Side-chain swaps in a minibinder against a GNAT-family acetyltransferase

The starting design is a helical minibinder of 78 residues, modelled with two helices resting against a GNAT-family acetyltransferase from Actinomycetes. All structures here are computed, and every change in binding reflects how a structure prediction model rates the interface, not a measurement.

Target sequence: MEVDMDAVNTSRLSLRPVQLTDLEELYALSRMPEVNLFNPSGPDRSIDEARERLEDWLRDWETDGIGYCTARMLESDAYVGYVGLAARTFRDERVLNLAYRIRPEFQGSGLVTEACRALIEAARPRWSGHRIRVLTKQDNTPSIAVATRLGFTHAPDLDDTPDPGDINLFLDL

Starting binder sequence: MTNLEMFPQAKKETAKVLVKYLANPSEKSLEEAVEKVKEILRKYPLTKQQKREVINFFAAYVPEEVAKKVVKELMKEV

Predicted structure:
């Protein structure tokens, strides 16, 4: 498990593993209504909930050598949000779950697709032969569009799994 | 607009109401936000479950001490 995943840059973004120093920005992001339209769990109820989530994400890196990254604009160092590939078990299969959340002012400019593409390619050497999974709501058109542009394929036999309105998309590495 | 598009649009409009409220929170701006959410619930042909989801989304940002009262008021539209 090498650490080459810990220093990914795109044309516009710096992507670095999440750090405890990201806590306030992560919590503030979780509180924005615009980022929770399709989030059944809702915003973090407190900074302690955000801390628990962040600590879980730090453990992902320690355990798997891959996880969530903090995204910042290269030129300004402005906090964009988080994007990542987290190793999870799905029906006895080890997969990478792709998830992201970015601040509203950065939406609609292709930054998520740019970040995801870079992380997928950085993951490919060590994760070849695995699949990446996106779990989203069927009415989350922006998320489906990102997955489609990245080459994910909808698995309709998994519709409404685990919950009504969920869809699952996969990409082979 | 299709039924699949109505629910996301209702949530987007509710998020705009919340952004305005959270920029200047007060009893008055909360009352105005609640009235705007009632209008959203009447505007879109949502199922009862979809209406509950809009209400729960809104209520996650309301001060904890008044959240139950706000939910009861909005549930009149369900």

On binder helix 1, L4 and P8 lie against the target loops carrying F38, Q138 and D139, while K11 hydrogen-bonds to the backbone of target L37. Further along, A15, L18, V19 and L22 gather around target P33. From binder helix 3, F57 covers target P33, N36 and L37, A60 meets target P43, and Y61 hydrogen-bonds to target N36. Each candidate is made from the best design so far and compared with it.

1. L4M/L18V/F57L/A60E is expected to reduce affinity sharply. The model cannot place this candidate reliably, so its contacts are unknown. Binder L18 and F57 both covered target P33, and shrinking them together may loosen that nonpolar patch, although the other two swaps could also contribute. The starting design stays.

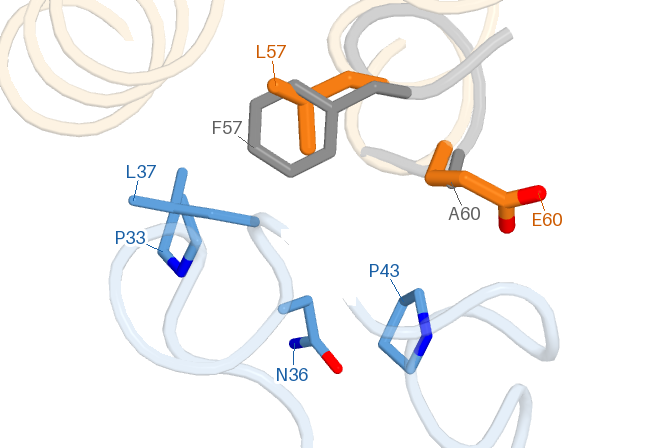
F57L and A60E near target P33, N36, L37 and P43, with old side chains in gray, new ones in orange and target residues in blue. Each close-up shows one of several predicted models, with close polar atoms joined by dashes; the text follows the consensus of the predictions, so the two can differ.

2. With P8L/Q49E, computed binding goes up, and both swaps are carried forward. Binder L8 keeps the contact with target F38 but gives up D139, which now meets binder F7 and forms a salt bridge with binder K11. Leucine plausibly suits the aromatic neighbor and, unlike proline, supports regular helical hydrogen bonding. Position 49 has no lasting target contact, but its share cannot be separated.

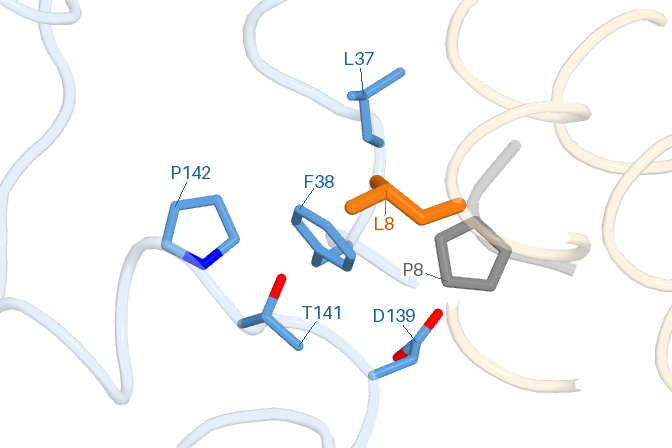
P8L beside target L37, F38 and D139.

3. L18I/V19A/E49Q/A67K ranks lower and is dropped. Binder I18 still reaches target P33, but A19 only grazes P33 and E34, and binder L22 loses P33. Thinner cover over the proline ring is a likely cause. Positions 49 and 67 stay clear of the target.

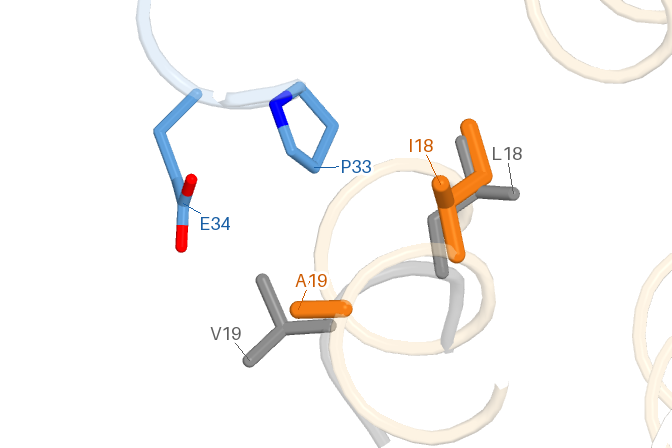
V19A and L18I beside target P33 and E34.

4. Predicted binding is weaker for F57L/A60L. Binder L57 loses target P33 and only brushes N36 and L37, suggesting that leucine cannot span the surface the phenyl ring covered. Binder L60 meets target G42 instead of P43, and binder Y61 loses target R31. Neither swap is kept.

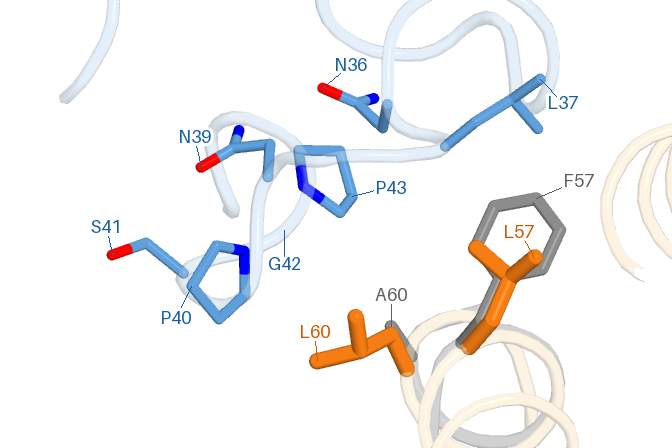
F57L and A60L near target N36, L37, G42 and P43.

5. L8P/V19E/E31K/A60G is predicted to destabilize the complex and is set aside. The restored proline touches target D139 instead of F38, and binder F7 loses D139. Binder E19 brings a negative charge close to target E34, probably a repulsive pairing. Binder G60 hardly reaches target R31 and P43, and binder K31 has no lasting contact.

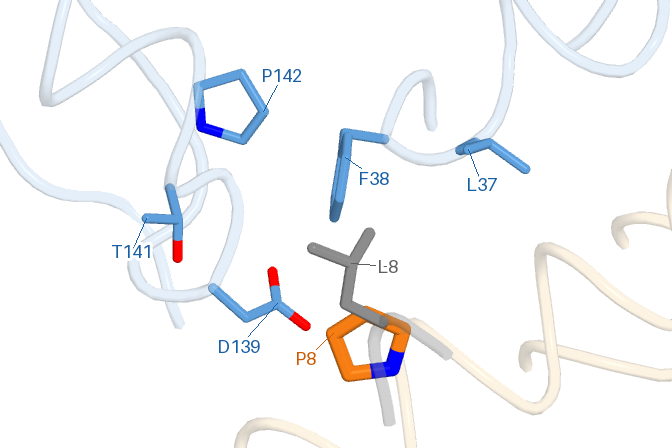
L8P beside target L37, F38 and D139.

6. Computed binding falls steeply with A15K/L18I, which is discarded. No dependable binding arrangement emerges. Binder A15 sat against target P33 and E34, where a long, charged lysine may fit poorly despite the nearby acid. I18 still allowed docking in candidate 3, which points toward K15 without isolating it.

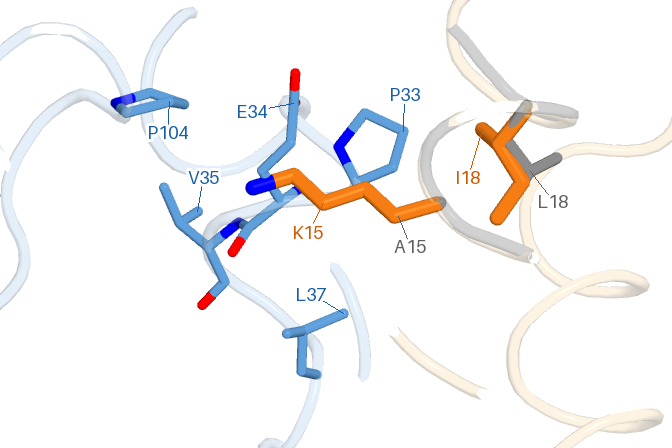
A15K and L18I overlaid on the earlier design's pose, near target P33, E34 and L37.

7. L4H/F7H/A15M/Y61Q ranks far lower and is not retained. Binder Q61 makes a backbone hydrogen bond to target R31 and keeps P43, but loses the tyrosine's contact with P33 and its bond to N36. Binder H4 bonds to target Q138 and M15 keeps the alanine's contacts, while H7 leaves target D139 and the K11 salt bridge breaks. The new hydrogen bonds apparently cannot offset the losses on both helices.

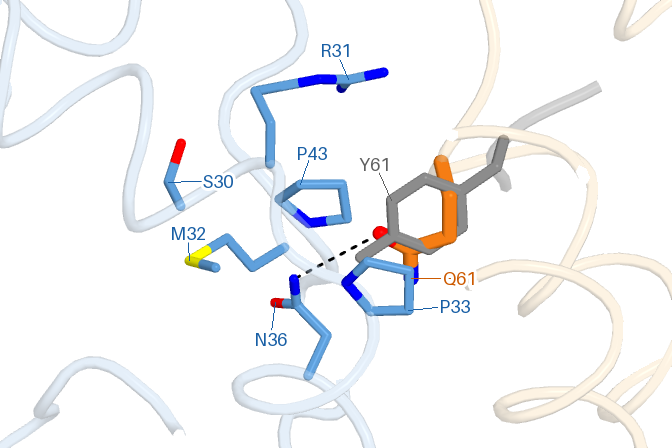
Y61Q among target R31, P33, N36 and P43.

8. A60G/A67I is expected to enhance affinity, and this candidate becomes the best design so far. Binder G60 only skims target R31 and P43, and I67 has no lasting target contact. Binder L4 regains target Q138, while A15 loses target E34. These contacts do not readily explain the gain. Removing the methyl group may let helix 3 settle closer, though glycine also appeared in the lower-ranked candidate 5.

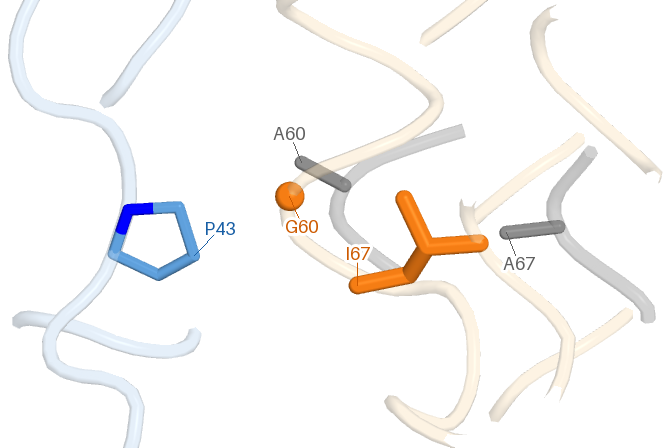
A60G and A67I, with target P43.

9. For E53I/Y61L, predicted binding is much weaker, and both swaps are dropped. Binder L61 still lies against target R31, P33 and P43, but cannot make the tyrosine's hydrogen bonds to N36 and the M32 backbone. Binder I53, like the glutamate, makes no lasting contact, and two helix 1 contacts with target F38 and D139 lapse. Nonpolar bulk alone seems insufficient at position 61.

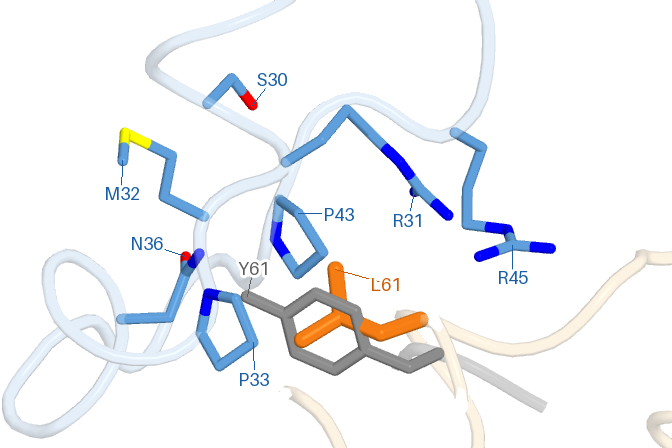
Y61L among target R31, M32, P33, N36 and P43.

10. K12R/L18K/F57W/Y61L is predicted to destabilize the complex severely and goes no further. Its placement is too uncertain to read contacts from. The swaps again remove the binder's tyrosine hydroxyl, put a charge where L18 met target P33, and enlarge the ring at 57. Any of these could matter, while the replaced binder K12 only grazed target L37.

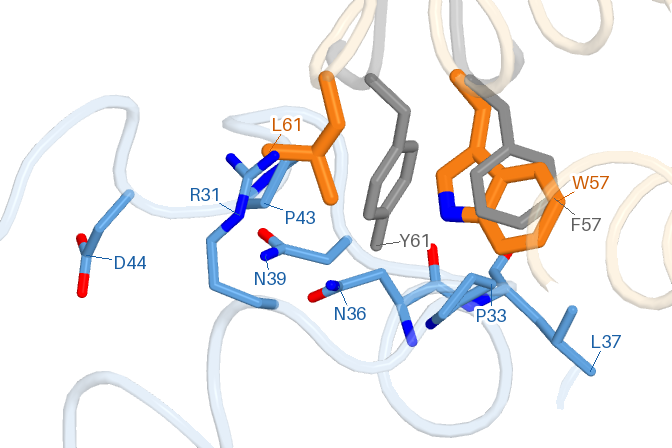
Y61L and F57W overlaid on the earlier design's pose, near target R31, P33, N36, L37 and P43.

11. E31K/E53F/F58V/K72E ranks higher, and all four swaps are carried forward. Where the glutamate made no lasting contact, binder F53 lies across target L37, F38, N39 and P40, a largely nonpolar stretch suited to a broad ring. Binder N56 gains a hydrogen bond to the target P40 backbone, G60 a backbone bond to target R31, and Y61 a contact with target M32. F53 is the likeliest contributor, since the other swapped residues stay off the target, but it is not tested alone.

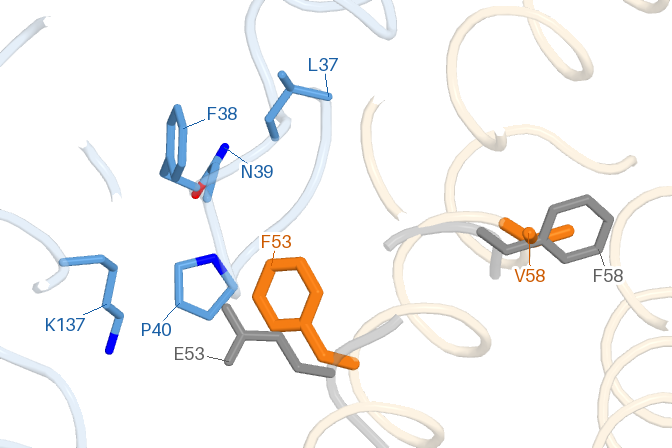
E53F and F58V, with target L37, F38, N39 and P40.

12. L8D/K12D/A15Q/Y61W is expected to reduce affinity greatly and is discarded. The model finds no convincing placement. Aspartate at binder position 8 would replace a nonpolar contact with target F38 and sit near the acidic D139. Glutamine could crowd target P33, and tryptophan lacks the tyrosine's hydroxyl. These effects cannot be told apart.

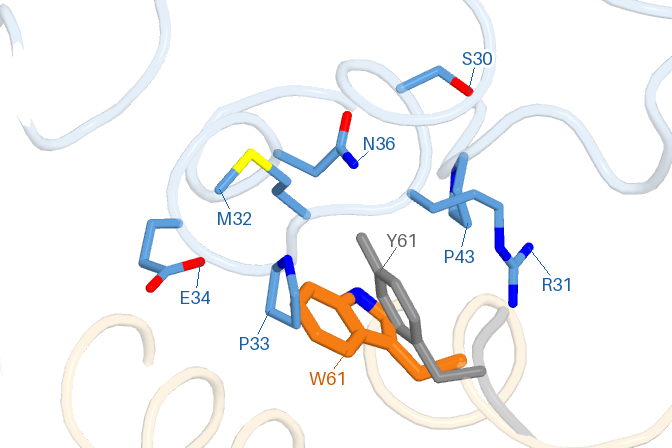
Y61W overlaid on the earlier design's pose, among target R31, M32, P33, N36 and P43.

13. With F53V/Y61V, computed binding goes down sharply, so both rings stay. The candidate's position on the target is unresolved. Valine is probably too short to replace either the binder's F53 across target L37 to P40 or its Y61 around target P33, and its side chain offers no hydrogen bond.

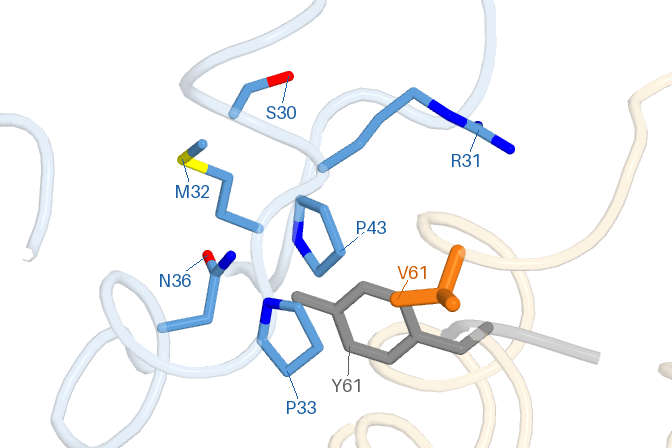
Y61V with target R31, M32, P33, N36 and P43.

14. A15S/E64D leaves predicted binding about the same and is not adopted. Binder S15 touches target P33 as alanine did, suggesting that a small side chain fits here even with a hydroxyl. Shortening binder E64, in a loop, removes only a marginal contact with target R45.

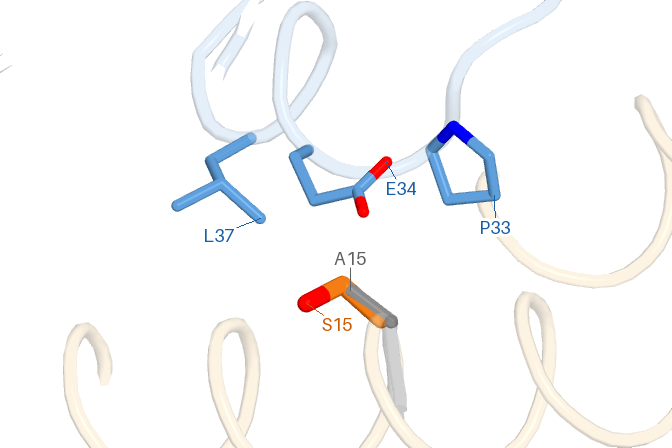
A15S beside target P33, E34 and L37.

15. F7Y/A59D ranks lower and is dropped. Binder Y7 still lies against target D139, and binder D59 keeps the backbone hydrogen bond to target R45. The contacts leave the decline unexplained, though aspartate generally supports a helix less well than alanine.

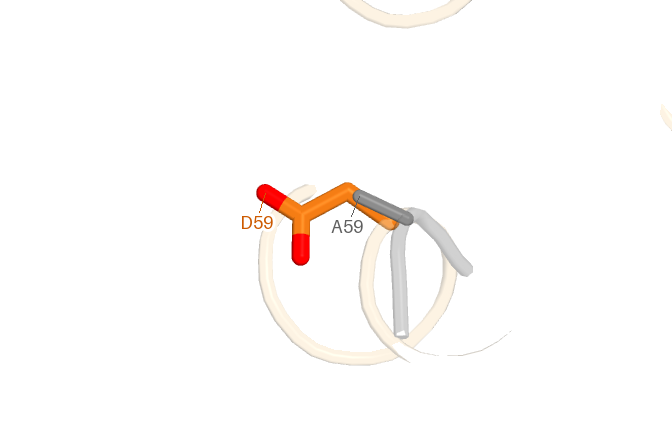
A59D, with no target residue close enough to be drawn.

16. Predicted binding is weaker with A59Y/G60A, and neither swap is kept. Binder A60 touches target P43 again, but the backbone hydrogen bonds from positions 59 and 60 to target R45 and R31 disappear. So do the bonds from binder N56 to target P40 and from binder Y61 to target M32. Added bulk at either position may hold helix 3 away from the target.

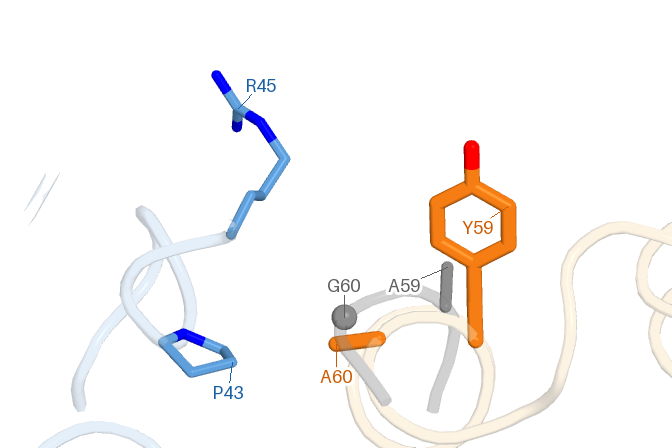
G60A and A59Y near target P43 and R45.

The best design overall is candidate 11, which carries P8L/E31K/Q49E/E53F/F58V/A60G/A67I/K72E relative to the start. Its predicted binding is far stronger than the starting design's, and its interface is modelled with confidence.

Final binder sequence: MTNLEMFLQAKKETAKVLVKYLANPSEKSLKEAVEKVKEILRKYPLTKEQKRFVINFVAGYVPEEVIKKVVEELMKEV

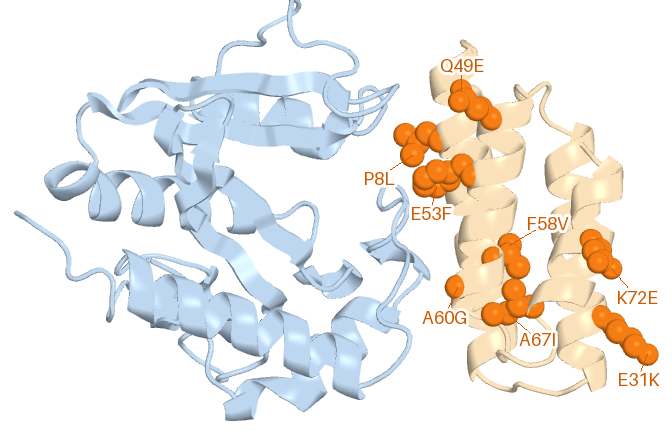
The final complex, with the target in pale blue, the binder in pale orange and side chains that differ from the start as orange spheres.

The predictions favor a binder that surrounds target P33 with nonpolar side chains and covers the loop from L37 to P40 with aromatic rings. On binder helix 1, this means a small residue at 15, with L18, V19 and L22 around the proline. Binder L8 meets target F38, L4 and F7 lie against target D139, and K11 both pairs with that acid and bonds to the target L37 backbone.

On binder helix 3, the predictions favor phenylalanine at 53 and 57 and tyrosine at 61, which combines ring packing with hydrogen bonds to target N36 and the M32 backbone. Binder N56 bonds to the target P40 backbone, and the small A59 and G60 appear to let the binder backbone reach target R31 and R45.

Because the swaps come in groups, each preference is an inference. The predictions argue most consistently against replacing binder Y61. They also disfavor shrinking the phenylalanines, adding bulk at 15, 59 or 60, placing lysine against target P33, and bringing acidic side chains near target E34 or D139.